User: What chemical problem does this site on molybdenum cofactor biosynthesis protein MoaE, from Chloroflexota, pose for a nanobody?

Target: MEIVIQLTEQPLQREQLVAAVAHSSLGGIVIFEGVVRDNARGKQVRYLEYDVYKEMAEEQIRAIVITAGEKWGVERVAVAHRTGRLEIGEASVIIVVGTPHRAEAFEACRYIIDTLKATVPIWKKEVATNGEEWVEG

Starting nanobody: QVQLVESGGGLVQAGDSLRLSCAASGRTSSINIMGWFRQAPGKERERVASIVIITGSTDYADSVKGRFTISRDNAKRTLYLQMNTLKPEDTAVYYCAAKDSDDEEYWGQGTQVTVSS

Computed backbone of the complex, before any changes:
Amino acid sequence: MEIVIQLTEQPLQREQLVAAVAHSSLGGIVIFEGVVRDNARGKQVRYLEYDVYKEMAEEQIRAIVITAGEKWGVERVAVAHRTGRLEIGEASVIIVVGTPHRAEAFEACRYIIDTLKATVPIWKKEVATNGEEWVEG
Amino acid sequence: QVQLVESGGGLVQAGDSLRLSCAASGRTSSINIMGWFRQAPGKERERVASIVIITGSTDYADSVKGRFTISRDNAKRTLYLQMNTLKPEDTAVYYCAAKDSDDEEYWGQGTQVTVSS
């Protein structure tokens, strides 16, 4: 099983992650992308900052992916999550799952994102523009 | 809906210990991760410790590692932070936080901890 795990302060590279998973033997590729929205909790948000303990999070994500491989025969997986600051509209997480047939790709992708949300301590901080620089309306 | 109520804050001297509690109520069965954060005057809120409910796995900020211990009591649905060897730099409002299966975050109102030299 080919595994790519990326915790990075840089914008996530969807095309690179898909390319890492794509293979001529795989007929099913499922992509999940979580994107930052501008209207969380009824407030104007300028950007988000993710607080992640990278070494622990990488180990936990790897264990999740390995379990998905055991359950659904997943052959190629990429999991990328932003750390630090990201802007509205940027992807906070991208998961790409490649399998021979589509059913396992959907099931494994759902398992990976749900388990990541449930067991990997990634916290978000909403950061507002300081002082009188708040965007109105 | 999840409600979090912190207690146990107060004024202590450097070197003392203090135990914070966070009572969780409401629809708590979907809570996956809990943690403690703190915010000192004029500073950004920072993560102190987290615990994953289903695995019991914990993590700590470097500034508190070895001195603070996060734990929980499943029966009482209570999160704890044991704070040992307190320093003036630990002075802050401490917040309990929880994250549910839909990635929604819930926050308490905070409890003041003041450590005098």

Model: The site mixes greasy side chains, charges and backbone groups, so a binder must cover nonpolar surface without stranding polar atoms. The target's Pro121 and Trp123 lie near Lys117 and Lys124, with Met56 on a nearby helix. Numbering is sequential along each chain, not by an antibody scheme. No binder here has been made or assayed; all structures and outcomes are computed.

User: How does the binder fare with Ile33→Val/Asp103→Tyr?

Model: In CDR1, Ile33 rests against the target's Ala118, Pro121 and Trp123, while Asp103 in CDR3 forms a salt bridge with its Lys117. The pair is predicted to be damaging, and the variant has no reliable pose. Lost bulk or lost charge could be responsible.

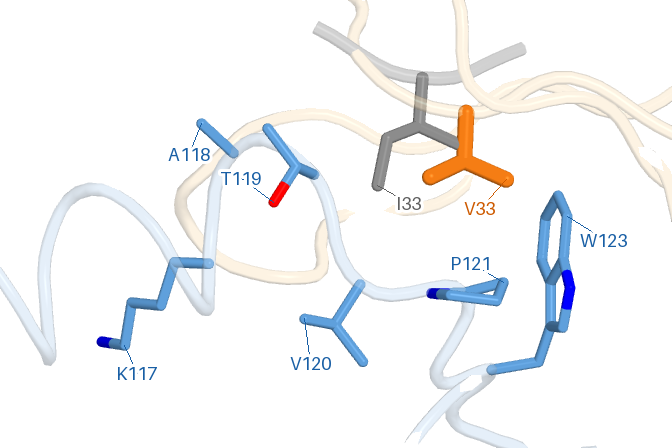
Ile33→Val near the target's Ala118, Pro121 and Trp123, with the old side chain gray, the new one orange and target residues blue. Only one of the repeated predictions is pictured each time, with dashes for its possible hydrogen bonds; the text goes by what most predictions agree on, which may be fewer bonds.

User: And Ile33→Val alone?

Model: This removes one carbon from the side chain meeting those three target residues. It too is predicted to be damaging, with an uncertain pose. Valine probably falls short of filling the space.

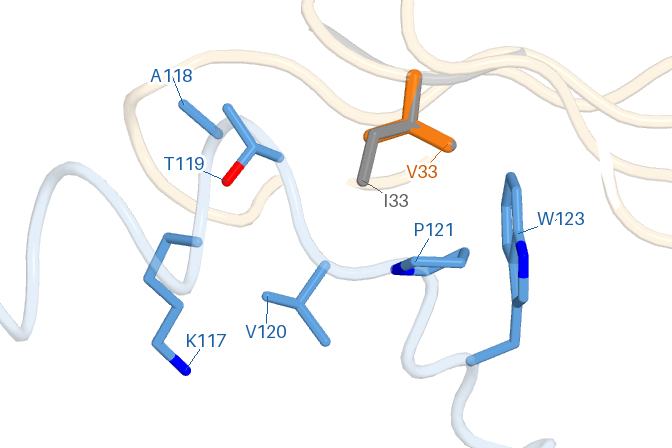
Ile33→Val laid onto the parent's pose, beside the target's Ala118, Pro121 and Trp123.

User: What about Ile54→Thr/Ser57→Asp in CDR2?

Model: Ile54 only grazes the target's Thr119, and Ser57 its Gln60. The variant is predicted to be tolerated, though its pose is too uncertain to explain why. The parent sequence stays.

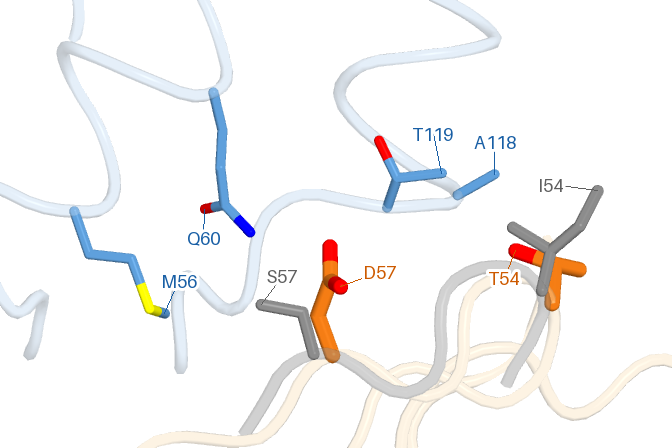
Ile54→Thr/Ser57→Asp near the target's Gln60 and Thr119.

User: What happens with Ile33→Arg/Met34→Ile/Ser50→Tyr/Ala97→Gly?

Model: All four positions meet the target's Trp123: Ile33 and Ala97 lie against it, Met34 brushes it, and Ser50 hydrogen-bonds to it. The combination is predicted to be damaging, and no dependable pose emerges. Charge and bulk may disrupt the fit around the ring, but no single substitution can be blamed.

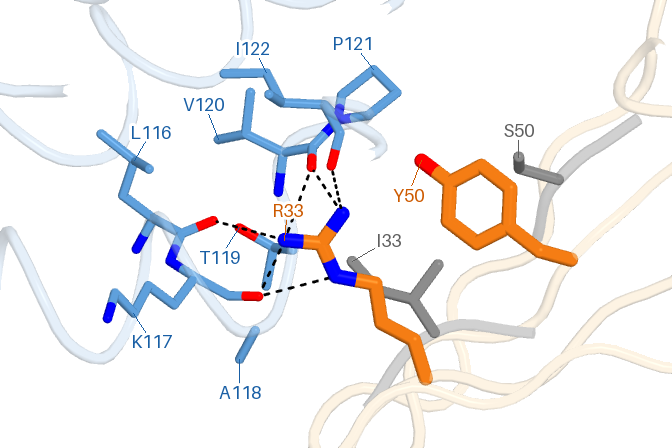
Ile33→Arg/Ser50→Tyr beside the target's stretch from Leu116 to Ile122.

User: What does Asp59→Tyr do?

Model: Asp59, in CDR2, sits against the target's Met56. Its replacement is predicted to be strongly advantageous, and this variant becomes the parent sequence. Tyr59 reaches the target's Tyr53, Met56 and Pro121. The binder's Ser50 also gains contact with Pro121, and its Arg47 a backbone hydrogen bond with the target's Asp51. An aromatic ring likely suits this nonpolar patch better than a carboxylate, which is costly to strip of water.

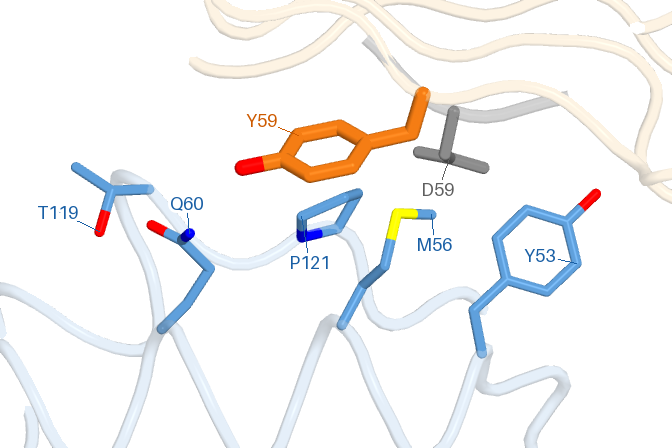
Asp59→Tyr with the target's Tyr53, Met56 and Pro121.

User: How about Met34→Trp/Glu105→Gly?

Model: Met34 skims the target's Trp123. Glu105, in CDR3, lies along Trp123 and Lys124, hydrogen-bonds to the Lys124 backbone, and has a backbone hydrogen bond with the target's Arg41. This pair is predicted to be severely damaging, leaving no trustworthy pose. Glycine gives up the side-chain contacts, and tryptophan may crowd the nanobody's core.

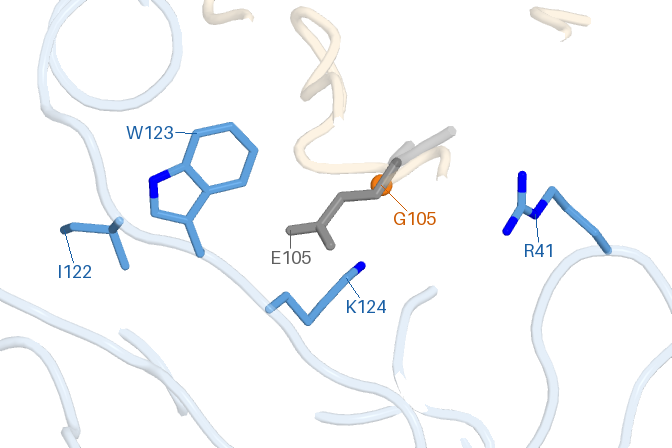
Glu105→Gly beside the target's Arg41, Trp123 and Lys124.

User: And Thr55→Asn/Glu105→Gln?

Model: Thr55, in CDR2, has no lasting target contact, and Glu105 has those just described. Together the substitutions are predicted to be advantageous, and both enter the parent sequence. Gln105 keeps the packing and the bond to the target's Lys124 backbone, while Asn55 just reaches its Thr119. The backbone hydrogen bonds with the target's Arg41 and Asp51 disappear. A neutral amide may be easier to bury beside tryptophan, though neither substitution is isolated.

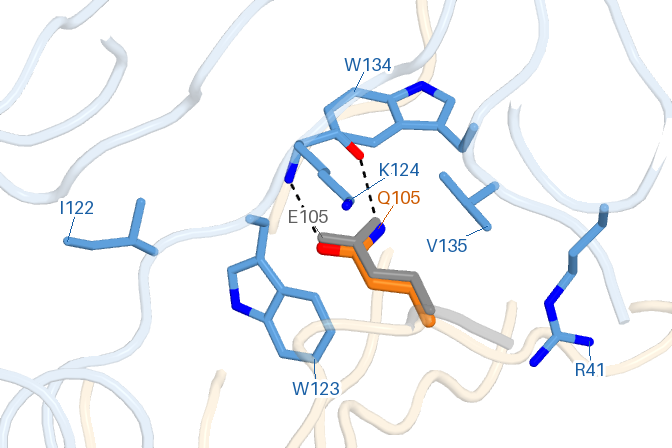
Glu105→Gln with the target's Arg41, Trp123 and Lys124.

User: What is the effect of Glu104→Ile?

Model: Glu104, in CDR3, leans on the target's Arg41 and forms a salt bridge with it. The substitution is predicted to be tolerated and is not carried forward. Ile104 meets the target's Gly137 instead. The salt bridge may be worth little because water competes for both charges.

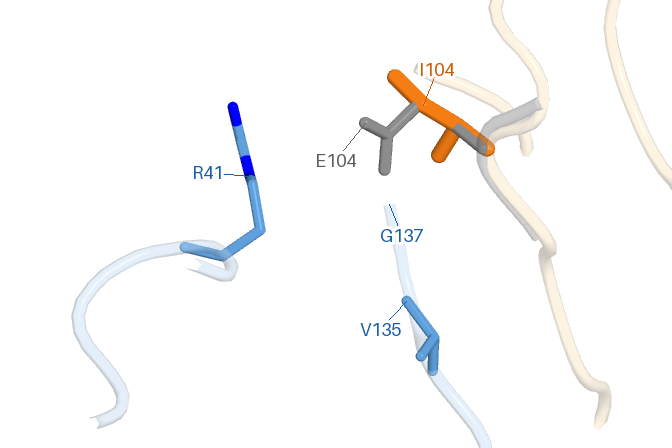
Glu104→Ile near the target's Arg41, Val135 and Gly137.

User: What about Asp102→Arg?

Model: This CDR3 aspartate makes no consistent contact with the target. Reversing its charge is predicted to be tolerated, and the parent sequence is unchanged. Arginine finds no partner either, which probably explains the indifference.

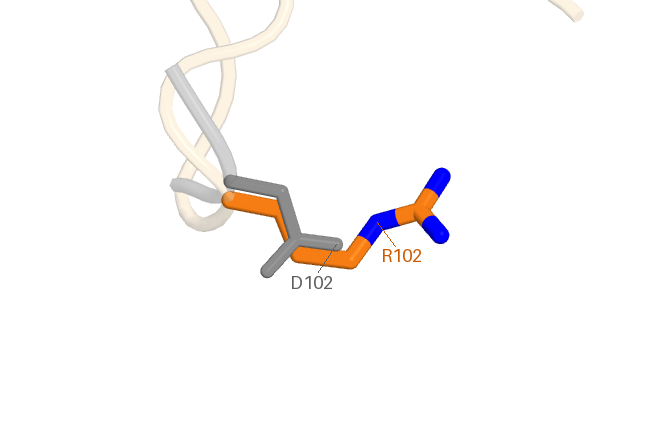
Asp102→Arg, with no target residue close enough to draw.

User: How does Ser57→Ala/Glu104→Ile fare?

Model: Ser57 now lacks a stable target contact, and Glu104 pairs with the target's Arg41. The prediction is essentially no change, so neither is adopted. Ala57 stays clear of the target and Ile104 only brushes Arg41, again suggesting a dispensable salt bridge.

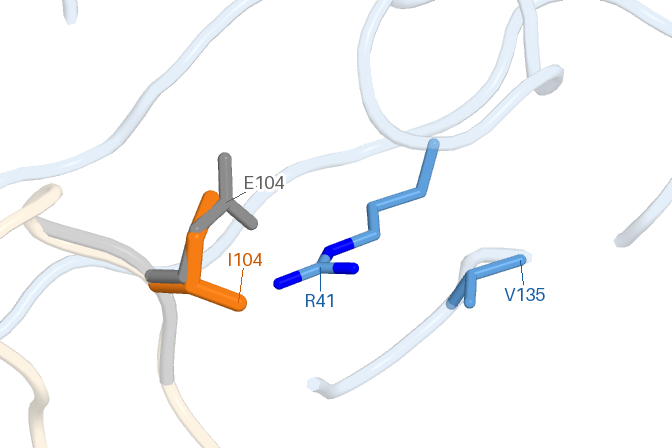
Glu104→Ile beside the target's Arg41 and Val135.

User: And Ile31→Val/Ser57→Ala/Glu104→Ile/Tyr106→Trp?

Model: Ile31 in CDR1 and Ser57 have no persistent target contacts, Glu104 pairs with the target's Arg41, and Tyr106 in CDR3 grazes its Gly137. The set is predicted to be advantageous, and all four join the parent sequence.

Ile104 rests against Arg41, Trp106 lightly touches Arg41 and the target's Glu136, and Val31 and Ala57 remain out of contact. The binder's Ile33 gains the target's Thr119, and its Ala61 gains a backbone hydrogen bond with the target's Tyr53, which Tyr59 no longer touches. Since Ala57 and Ile104 together were neutral, Val31 or Trp106 probably contributes, perhaps by adjusting how the loops sit.

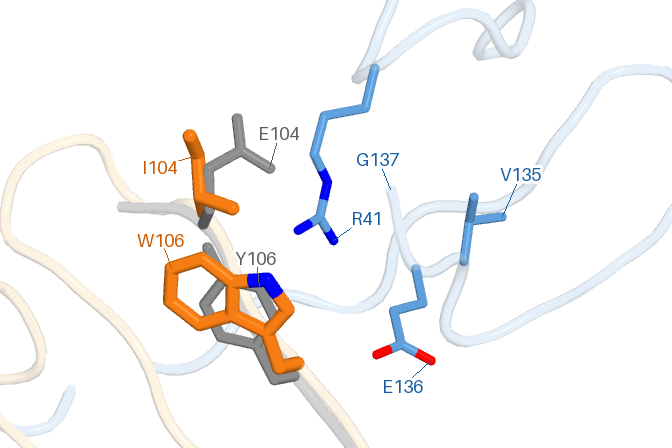
Glu104→Ile/Tyr106→Trp near the target's Arg41, Glu136 and Gly137.

User: What does Ile33→Pro/Ser50→Pro do?

Model: Ile33 now covers the target's Ala118 through Pro121, plus Trp123. Ser50, in CDR2, touches Pro121 and hydrogen-bonds to Trp123. The prolines are predicted to be severely damaging.

Pro33 loses Ala118 and Val120, and Pro50 meets the target's Tyr53, Met56 and Pro121 but cannot make serine's hydrogen bond. New contacts form with the target's Thr119, Glu59 and Gln60. However, the binder's Phe37 leaves the target's Trp134, Tyr59 leaves Pro121, and Glu44 loses its salt bridge to the target's Lys125. Proline's constrained backbone may shift the whole binding face.

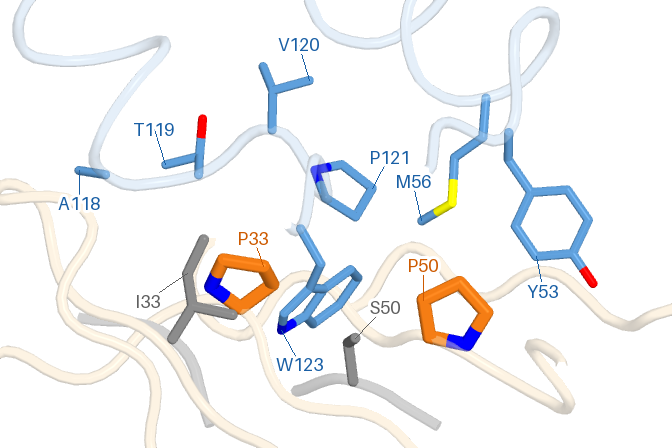
Ile33→Pro/Ser50→Pro with the target's Tyr53, Met56, Pro121 and Trp123.

User: How about Ile54→Ala/Gln105→Val?

Model: Ile54 skims the target's Thr119, while Gln105 lies against its Trp123 and hydrogen-bonds to its Lys124 backbone. This variant is predicted to be damaging. Ala54 loses touch, and Val105 keeps Trp123 but lacks the Lys124 bond. A backbone hydrogen bond with the target's Arg41 returns and the binder's Lys99 bonds to the target's Lys117 backbone, while Ala61 loses its bond with Tyr53. The missing amide is a plausible cause, though Ala54 may share the blame.

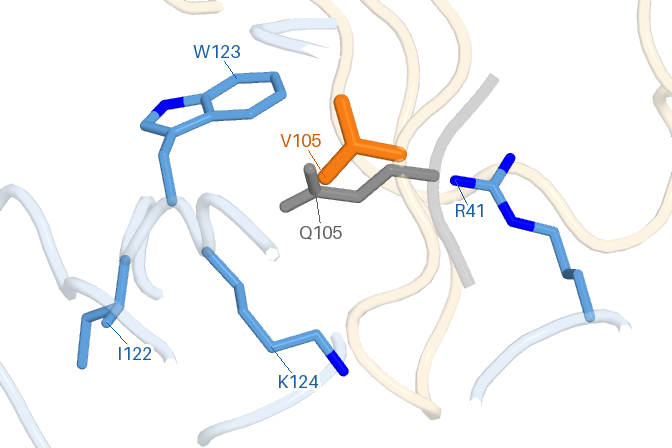
Gln105→Val beside the target's Arg41, Trp123 and Lys124.

User: What about Val52→Pro/Ala97→Tyr?

Model: The binder's Val52, in CDR2, contacts the target's Thr119, and Ala97, in CDR3, contacts its Trp123. Heavy damage is predicted, and the pose is unresolved. Proline may distort CDR2, or tyrosine may take the room Trp123 needs.

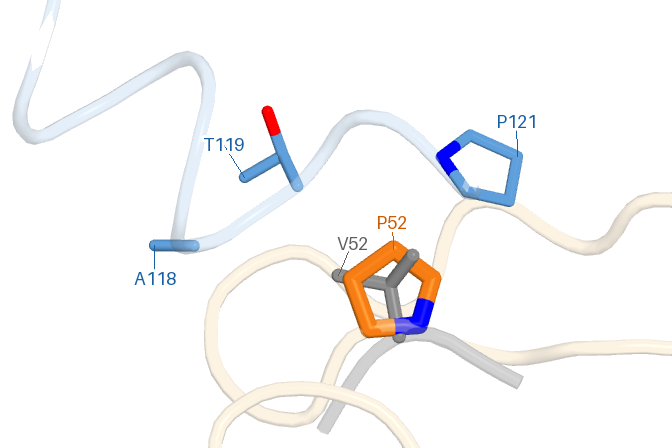
Val52→Pro near the target's Ala118, Thr119 and Pro121.

User: And Asp103→Asn?

Model: Asp103 lies against the target's Lys117, forms a salt bridge with it, and shares a backbone hydrogen bond with its Lys124. The substitution is predicted to be damaging. Asn103 keeps that hydrogen bond and rests against Lys124 but loses Lys117, while the binder's Tyr59 regains the target's Tyr53. Because the two side chains are similar in shape, the charge probably matters.

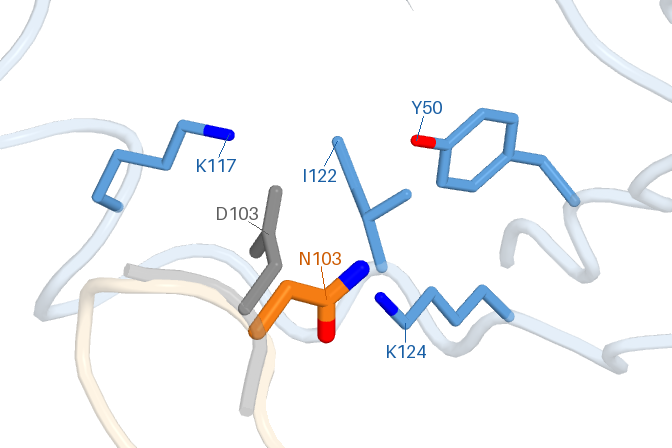
Asp103→Asn with the target's Lys117 and Lys124.

User: What happens with Tyr59→Ile/Ala98→Leu?

Model: Tyr59 covers the target's Met56 and Pro121, and Ala98, in CDR3, is at the fringe of its Trp123. The pair is predicted to be damaging. Ile59 touches the target's Tyr53, Met56 and Pro121, and Leu98 remains marginal, but Ile33 loses Thr119 and Ala61 its bond with Tyr53. A flat ring may fit better than a branched chain, or leucine may disturb CDR3; the contacts do not decide it.

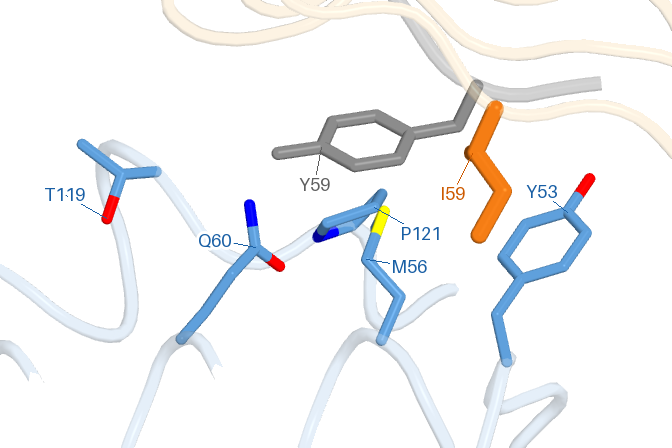
Tyr59→Ile with the target's Tyr53, Met56 and Pro121.

User: Which design comes out best?

Model: The one carrying Ile31→Val/Thr55→Asn/Ser57→Ala/Asp59→Tyr/Glu104→Ile/Glu105→Gln/Tyr106→Trp. It is predicted to be far better than the start, with a confidently modelled interface.

Best nanobody: QVQLVESGGGLVQAGDSLRLSCAASGRTSSVNIMGWFRQAPGKERERVASIVIINGATYYADSVKGRFTISRDNAKRTLYLQMNTLKPEDTAVYYCAAKDSDDIQWWGQGTQVTVSS

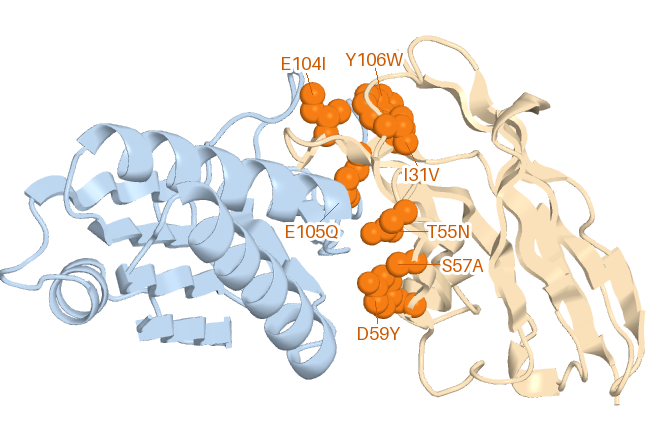
The final complex, with the target pale blue, the binder pale orange and side chains that differ from the start as orange spheres.

User: So what does this target want from a binder?

Model: The predictions favor a close fit around the target's Pro121 and Trp123, supplied by the binder's Ile33, Phe37, Ser50, Ala97, Lys99 and Gln105. They favor isoleucine over valine at 33, tyrosine at 59 over the target's Met56 patch, and a negative charge at 103 facing its Lys117. Position 105 appears to suit a side chain that can hydrogen-bond to the target's Lys124 backbone. The framework contributes too, with Arg47 pairing with the target's Asp51, and Phe37, Arg45 and Trp107 meeting its Trp134.

Binder positions 57, 102 and 104 look permissive. The predictions disfavor shrinking Ile33 or neutralizing Asp103. From combined substitutions only, they also caution against proline at 33, 50 or 52, bulky rings at 34, 50 or 97, and glycine or valine at 105.